Reshaping an antibody against a bacterial RNA-binding protein

The target was an RNA-binding protein, or possibly one domain of it, from a Betaproteobacteria bacterium.

Target sequence: MKLWIGNIAPGTSDDEIKELLKKYSAQLECSTIEHVEGDGSRPAAMIEFSKGSTSALENLRLRLNGMYWKGRALVCSTMRF

The binder was an antibody Fv, made of the variable domains of a heavy chain (HC) and a light chain (LC).

Starting design: VH: QVQLVQSGAEVKKPGSSVKVSCKASGGNFSKSPISWVRQAPGQGLEWMGWIILKFSFPNYAQKFQGRVIITADESSNTAYMELNSLKSEDTAVYYCAKRFVETKYTGGSPTPEFKDIWGQGTMVTVSS VL: DIVLTQTPLSLPVSLGDQASISCRSSQSLLDDDGNTDLHWYLQKPGQSPKLLIYKVSNRASGVPDRFSGSGSGTDFTLKISRVEAEDLGVYFCSQTDPNDRWTFGAGTKLELK

The two are predicted to dock like this:
């Protein structure tokens, strides 16, 4: 299962992202975080989860999408089947 | 140097599907979006969606949701755009495009330079 | 959903004229960091679009200094100080949202009188 988180503040660490994910979903287990710099002004991350359900993932997306975190509103999406 | 090379022109009947390929070469394209944009004859540019090759993760424009399927084959560095249930209104040139930042050394100082690269375009004609 | 409105849609000129093309956004393009992802493209017949100006006012590599971009918030302008024959074609403004989704204006055709 994959979650895209965009509009992340530059310089955000893996640990900060893991803390955010842990705070808003206990049902999902993060396995990898891959950073995407783009032009450096709007970094993103691709998050893979080793455990959880598609409904738990959609609930996390809904919780995080538009949420202000580290000074800006996150944008979140999942894959469509 | 990054290059995007697209598959050749296609003529299709209404109700059929088309799949256009976009092969990336000459750079690091693994973790950044490759976008698909179309242009009907004499008309403007219309963004269809993007894909990240490494993750096979697409993002679709709402207008095309449910009709377009964007896929990737990371082993061949190729993105694909498939448009289903073709209508005459889908007659257009289909482009893939990528935006990136390169570091340019001028006078020994590194500076960022924003670029985008467009494929050559693929004409898709839908006619009976 | 962001809408970019270009005016004029057709701009007849003589060579050597100054040209000015407007792009208006339906909502502010200023992000939380004070940046604005508004870009300008030139497309000549039978060619792919080519980037001219990125992030409001930065000329892409190889773009002559007769091209300039300006604006903020919702109102943006591309200016050509002295139009040359190679500048003829269709100009598009474009924006990139925080999710890397693109929007284009309808285009402005720069053509000889």
């Amino acid at each position: 299962m994959k979650l895209w988180i965009g509009n992340i503040a530059p310089g955000t660490s893996d640990d900060e992202i893991k803390e955010l994910l842990k705070k808003y979903s206990a049902q999902l287990e993060c396995s990898t975080i891959e950073h995407v710099e783009g032009d450096g002004s709007r970094p993103a991350a691709m998050i893979e989860f080793s455990k959880g359900s598609t409904s738990a993932l959609e609930n996390l997306r809904l919780r995080l999408n538009g949420m202000y975190w580290k000074g800006r509103a996150l944008v979140c999406s999942t894959m469509r089947f | 140097q990054v290059q995007l090379v697209q598959s050749g022109a296609e003529v299709k009947k209404p109700g059929s599907s088309v799949k256009v390929s976009c092969k990336a070469s000459g750079g690091n394209f693994s973790k950044s979006p490759i976008s698909w944009v179309r242009q009907a004859p004499g008309q403007g540019l219309e963004w269809m969606g993007w894909i990240i090759l490494k993750f096979s993760f697409p993002n679709y424009a709402q207008k095309f949701q449910g009709r377009v399927i964007i896929t990737a084959d990371e082993s061949s560095n190729t993105a694909y755009m498939e448009l289903n249930s073709l209508k005459s209104e889908d007659t257009a040139v289909y482009y893939c495009a990528k935006r990136f930042v390169e570091t340019k050394y001028t006078g020994g100082s590194p500076t960022p330079e924003f670029k985008d690269i467009w494929g050559q375009g693929t004409m898709v004609t839908v006619s009976s | 959903d962001i809408v970019l409105t270009q005016t004029p849609l057709s701009l007849p000129v003589s060579l050597g004229d100054q040209a000015s093309i407007s792009c208006r956004s339906s909502q502010s393009l200023l992000d939380d960091d004070g940046n604005t992802d508004l870009h300008w493209y030139l497309q000549k017949p039978g060619q792919s679009p080519k980037l001219l100006i990125y992030k409001v006012s930065n000329r892409a590599s190889g773009v002559p200094d007769r091209f300039s971009g300006s604006g903020s918030g919702t109102d943006f302008t591309l200016k050509i100080s002295r139009v040359e024959a190679e500048d003829l074609g269709v100009y598009f403004c474009s924006q990139t949202d925080p999710n890397d989704r693109w929007t284009f204006g309808a285009g402005t055709k720069l053509e000889l009188k």

The site spanned strands bearing Lys2, Trp4, Glu34, Met46, Arg72 and Val75, a neighboring loop from Glu37 to Arg42, and the tail around Met79. Numbering runs sequentially along each chain, without an antibody scheme. Binder residues carry HC or LC, and unprefixed residues are the target's.

Every structure and outcome described here was computed, not measured. Each mutant was built on, and compared with, the best design so far, called the template.

1. LC p.Asn99Ser, in CDR-L3, came out ahead in the prediction. Asparagine had hydrogen-bonded to Trp4 and leaned on Val75, whereas serine simply rested against Trp4. Elsewhere, HC Ile52 left Trp4 and LC Lys55 lost its salt bridge to Asp39. The contacts did not explain the gain, though a small side chain may have fitted more easily beside the indole ring. This mutant became the template.

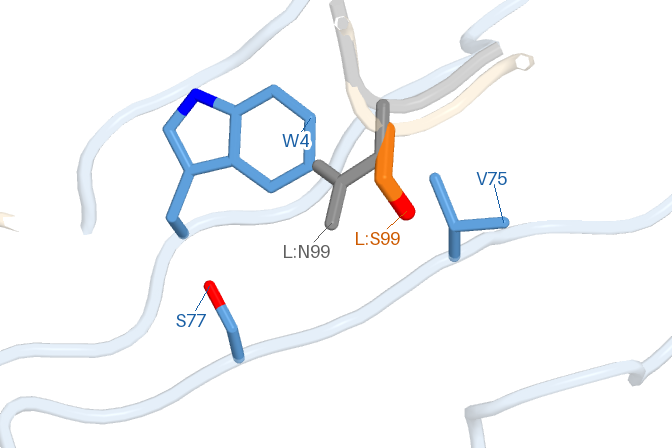
LC p.Asn99Ser is shown with Trp4, Val75 and Ser77, with the old side chain in gray, the new one in orange and target residues in blue. In every panel, a dashed line is a polar contact in that particular model; the text follows the consensus of the predictions, so the two can differ.

2. With HC p.Arg99Gln, in CDR-H3, the modelled interaction got much weaker. Arginine had only grazed Asp39, and glutamine made no lasting contact with the target. So faint a contact hardly accounted for the drop. The positive charge may have complemented the acidic target loop from a distance, or arginine may have supported CDR-H3 itself. The template was kept.

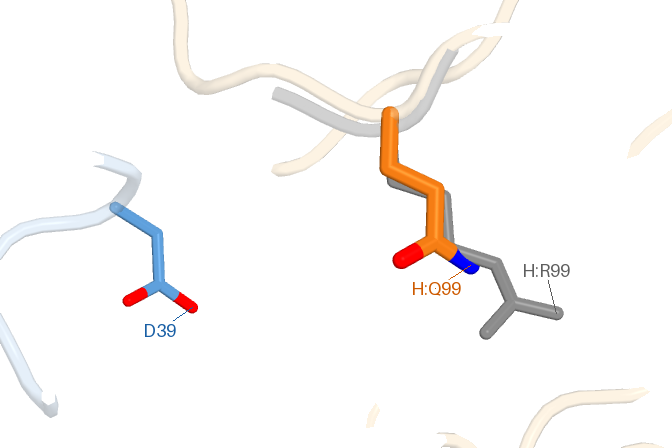
HC p.Arg99Gln is shown with Asp39.

3. HC p.Pro33Asp + LC p.Asp31Arg + LC p.Ser99Asn ranked far lower. In CDR-L1, arginine gave up the salt bridge from LC Asp31 to Arg42, plausibly because like charges repel. In CDR-H1, aspartate brushed Gly38, much as proline had. The restored LC Asn99 lay against Val75 instead of Trp4. Asparagine had already trailed serine there, but the loss could not be divided among the substitutions, and all were discarded.

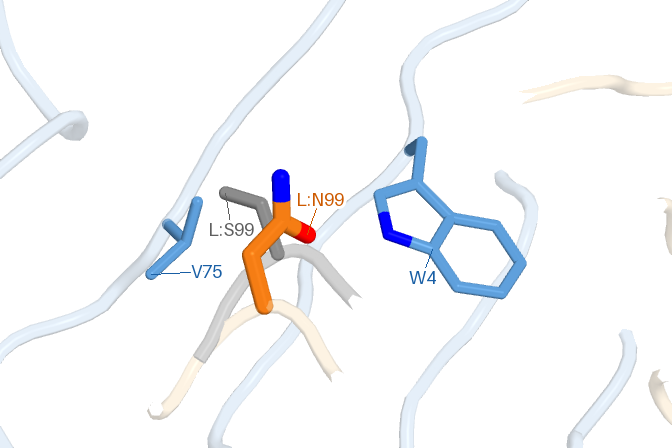
LC p.Ser99Asn is shown with Trp4 and Val75.

4. LC p.Asp97Trp, in CDR-L3, was predicted to impair binding severely. Aspartate had hydrogen-bonded to Arg42 through its backbone, and with tryptophan the antibody could no longer be placed reliably on the target. A backbone bond depends on the shape of its loop, which the bulky ring may have disturbed. Aspartate stayed.

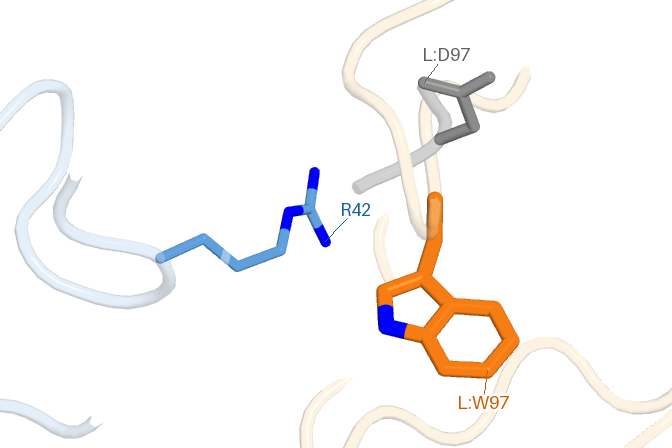
LC p.Asp97Trp is shown with Arg42.

5. LC p.Ser99Glu was predicted to be harmless, ranking about level with the template. Glutamate kept the contact with Trp4 and also reached Val75, while HC Lys31 lost a salt bridge to Glu34. Small size was therefore not a strict requirement, perhaps because a flexible chain could lie along the ring with its charge toward water. With nothing gained, serine remained.

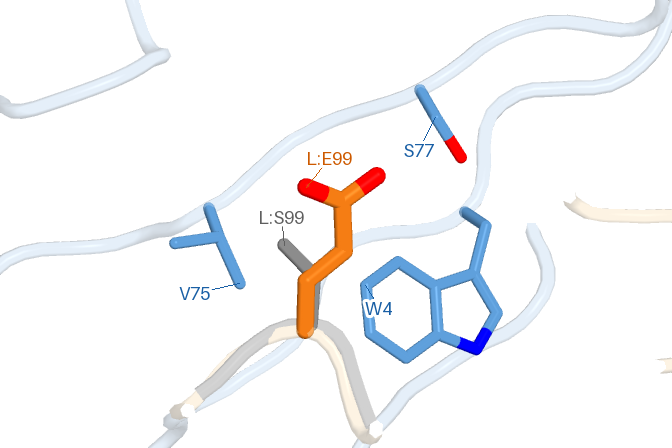
LC p.Ser99Glu is shown with Trp4, Val75 and Ser77.

6. HC p.Lys54Leu + HC p.Phe55Ile + LC p.Asp100Ser came out far behind in the prediction. In the template's CDR-H2, HC Lys54 had formed a salt bridge with Glu34, and HC Phe55 had lain against Glu34 and Met46. LC Asp100, in CDR-L3, had sat near the like-charged Asp39. The mutant had no trustworthy binding arrangement. Losing a charge pair and an aromatic ring side by side was a plausible cause, but no substitution was tested alone. None was kept.

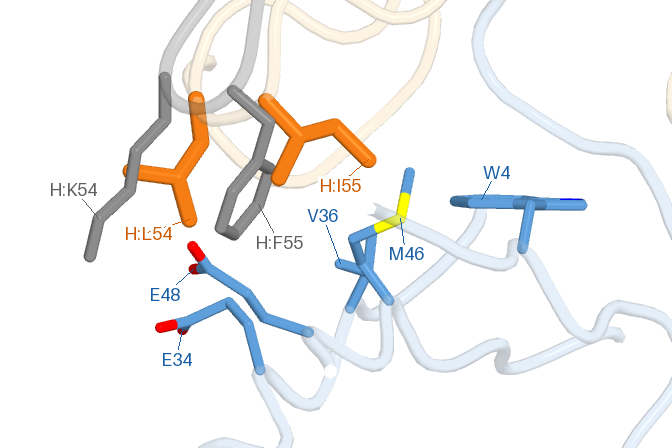
HC p.Lys54Leu + HC p.Phe55Ile is shown with Trp4, Glu34, Val36, Met46 and Glu48.

7. LC p.Asp31Gln left the modelled interaction about as strong as before. The salt bridge to Arg42 became a hydrogen bond, and LC Lys55 regained its salt bridge to Asp39. A neutral polar partner thus seemed adequate for Arg42, which fitted the idea that the earlier arginine had brought an unsuitable charge. The template did not change.

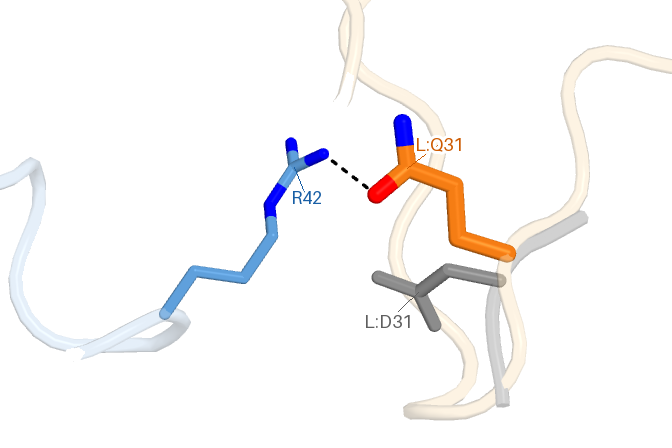
LC p.Asp31Gln is shown with Arg42.

8. For HC p.Lys31Tyr + HC p.Phe57Ile + LC p.Asp100Leu, the prediction was a far lower rank. HC Lys31, in CDR-H1, had paired with Glu34 and made a backbone hydrogen bond to Glu37. HC Phe57, in CDR-H2, had nestled among Lys2, Trp4, Met46, Thr78 and Met79, while LC Asp100 had been close to Asp39. The mutant's position on the target was too uncertain for new contacts to be read. Isoleucine may have been a poor replacement for the broad, flat ring, although the other substitutions could also have mattered. All were set aside.

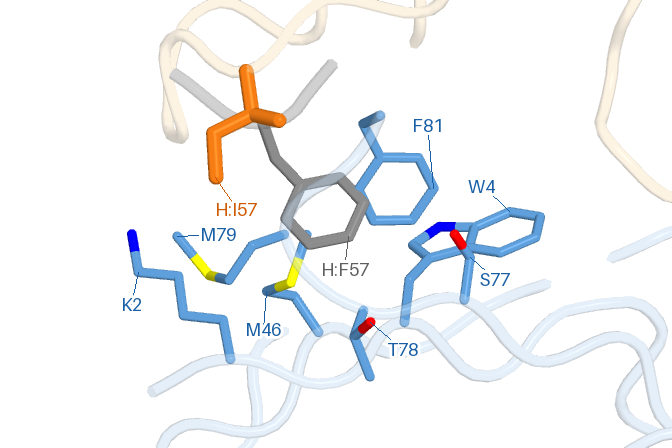
HC p.Phe57Ile is shown with Lys2, Trp4, Met46, Thr78 and Met79.

9. LC p.Asp37Tyr, in CDR-L1, was predicted to improve binding. Aspartate had formed a salt bridge with Arg42, but at the price of sitting near the negative Asp39. Tyrosine lay against Arg42 and hydrogen-bonded to Ser41. LC Thr96 also gained a hydrogen bond to Arg42, while LC Asp33 lost its salt bridge to Arg72. Aromatic rings are good neighbors for arginine, so tyrosine probably served that residue without repelling Asp39. This became the new template.

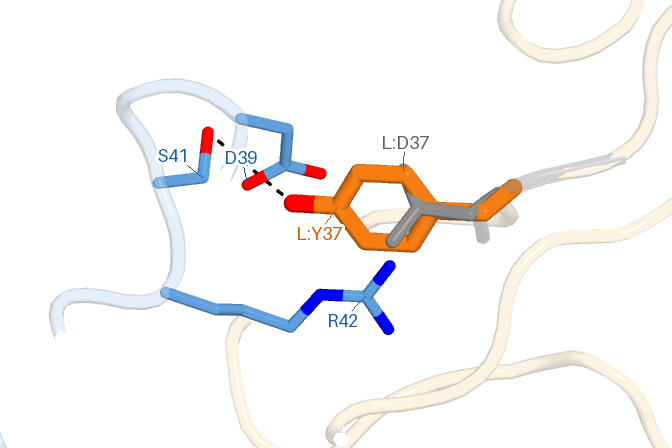
LC p.Asp37Tyr is shown with Asp39, Ser41 and Arg42.

10. HC p.Phe114Leu, in CDR-H3, ranked neither clearly higher nor lower. Phenylalanine had rested on Asp39, and leucine made no persistent target contact. LC Lys55 picked up a hydrogen bond to Ser41 as LC Thr96 lost one to Arg42. A hydrophobic ring beside a carboxylate had probably contributed little. The substitution was not carried forward.

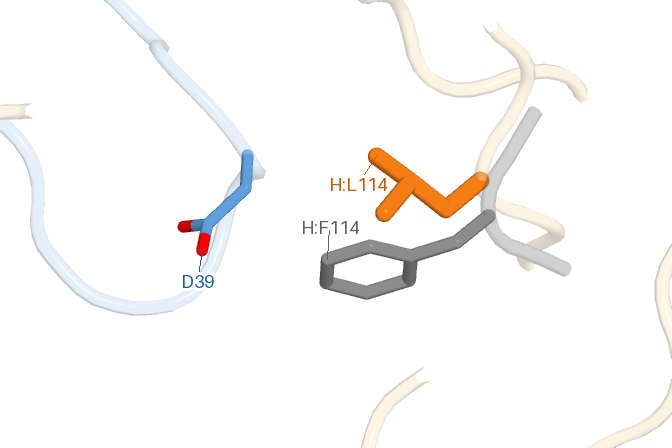
HC p.Phe114Leu is shown with Asp39.

11. LC p.Ser99Val was predicted to be very harmful. Valine touched both Trp4 and Val75, just as the tolerated glutamate had, so those contacts did not explain the result. Elsewhere, LC Pro98 came away from Val75 and HC Phe57 from Lys2. Unlike serine, asparagine or glutamate, valine branches right next to the backbone, which may have strained CDR-L3. Serine was retained.

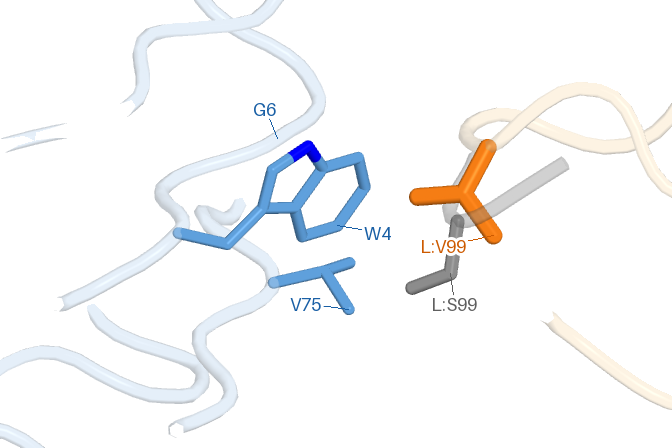
LC p.Ser99Val is shown with Trp4, Gly6 and Val75.

12. HC p.Ser32Asp + LC p.Asp97Gln + LC p.Ser99Asp made the modelled interaction much weaker. The new HC Asp32, in CDR-H1, skimmed Gly38, where serine had made no steady contact. LC Gln97 preserved the backbone bond to Arg42, and LC Asp99 met Val75 as well as Trp4. These modest changes offered no clear explanation. Added negative charge near the acidic loop, or a second replacement of LC Asp97, could have been responsible. The template stood.

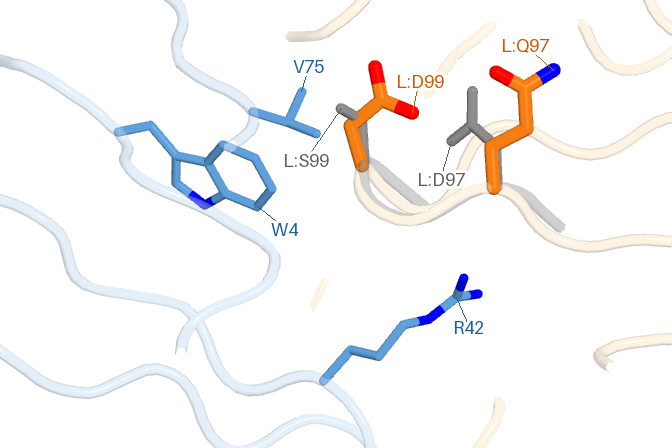
LC p.Asp97Gln + LC p.Ser99Asp is shown with Trp4, Arg42 and Val75.

13. HC p.Phe57Glu fell far behind in the prediction. Glutamate kept none of the ring's contacts with Lys2, Trp4, Met46, Thr78 and Met79, and the antibody adopted a different pose. Burying a carboxylate in that largely nonpolar patch would be costly. Together with the earlier mutant containing isoleucine, this suggested that the ring anchored the heavy chain. Phenylalanine stayed.

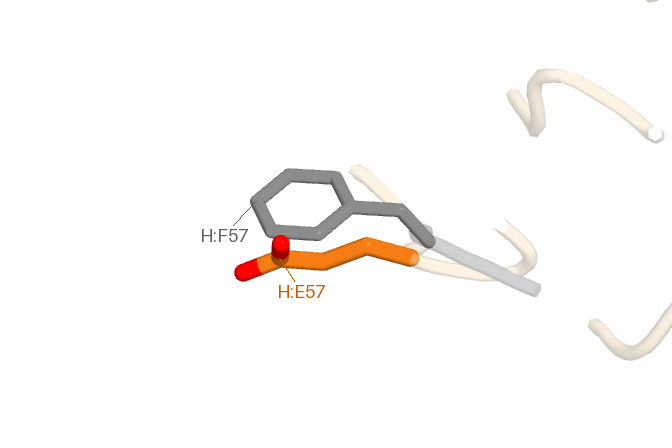
HC p.Phe57Glu is shown with the old binder laid onto the new pose and no target residue close enough to draw.

14. HC p.Pro33Thr + HC p.Ser109Arg + LC p.Asp32Ser was predicted to be helpful. In CDR-L1, serine kept the aspartate's hydrogen bond to the Ala73 backbone, added one to Asn7, and settled against Tyr68, Arg72 and Ala73. HC Thr33 only just reached Gly38, and HC position 109, in CDR-H3, made no stable target contact before or after. Elsewhere, HC Lys98 gained a salt bridge to Glu37 and HC Ile52 met Met46. The smaller, neutral serine may have allowed a closer fit, but the credit belonged to the set, which became the template.

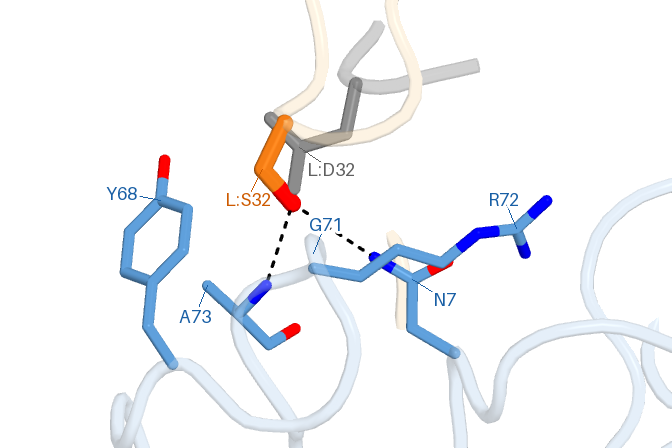
LC p.Asp32Ser is shown with Asn7, Tyr68, Gly71, Arg72 and Ala73.

15. HC p.Lys115Arg, in CDR-H3, made no appreciable difference to predicted binding. Neither side chain held a contact with the target, and the exchange preserved the positive charge, so there was presumably little for the interface to respond to. Lysine was kept.

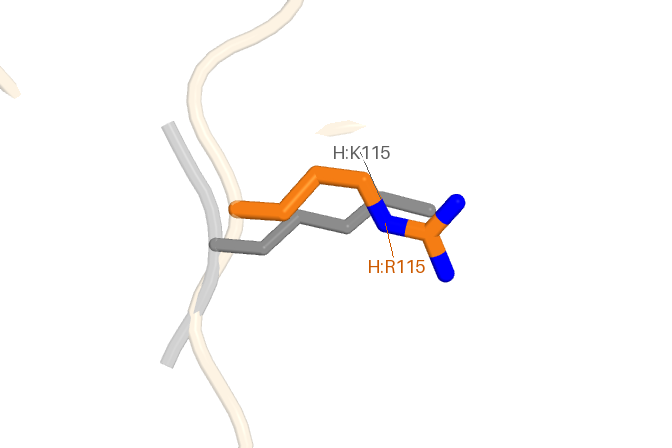
HC p.Lys115Arg is shown with no target residue close enough to draw.

The best design overall was mutant 14, which carried HC p.Pro33Thr + HC p.Ser109Arg + LC p.Asp32Ser + LC p.Asp37Tyr + LC p.Asn99Ser. It ranked far higher than the start, and its interface was predicted with confidence.

Final design: VH: QVQLVQSGAEVKKPGSSVKVSCKASGGNFSKSTISWVRQAPGQGLEWMGWIILKFSFPNYAQKFQGRVIITADESSNTAYMELNSLKSEDTAVYYCAKRFVETKYTGGRPTPEFKDIWGQGTMVTVSS VL: DIVLTQTPLSLPVSLGDQASISCRSSQSLLDSDGNTYLHWYLQKPGQSPKLLIYKVSNRASGVPDRFSGSGSGTDFTLKISRVEAEDLGVYFCSQTDPSDRWTFGAGTKLELK

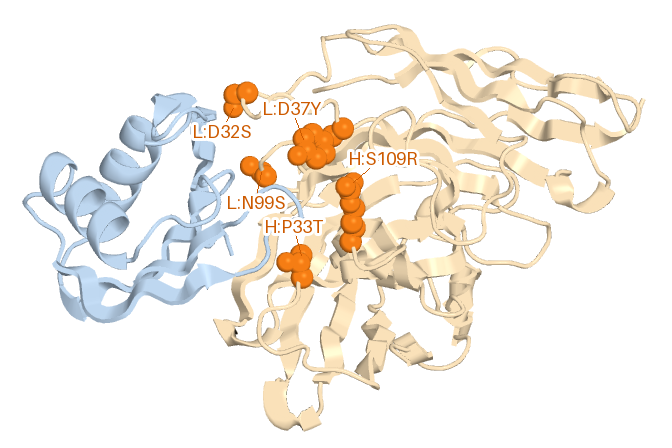
The whole final complex is shown with the target in pale blue, the binder in pale orange and side chains that differ from the start as orange spheres.

What did this target want from a binder? On the strands, the predictions favored aromatic cover: above all HC Phe57 against Trp4, Met46 and Met79, accompanied by HC Trp50 and HC Phe55, whose individual importance was not established. Along the acidic stretch from Glu34 to Asp39, they favored keeping HC Arg99, and the best design met the glutamates with HC Lys31, HC Lys54 and HC Lys98.

Around Arg42, the predictions favored tyrosine at LC position 37, aspartate or glutamine at LC position 31, and an undisturbed CDR-L3 backbone with LC Asp97. Serine or glutamate suited LC position 99 beside Trp4, and LC Ser32 fitted near Ala73 as part of a successful set. The changes to avoid, by these predictions, were glutamate at HC position 57, glutamine at HC position 99, tryptophan at LC position 97 and valine at LC position 99. Evidence from combined substitutions also counted against arginine facing Arg42 and against replacing HC Lys54 and HC Phe55 together.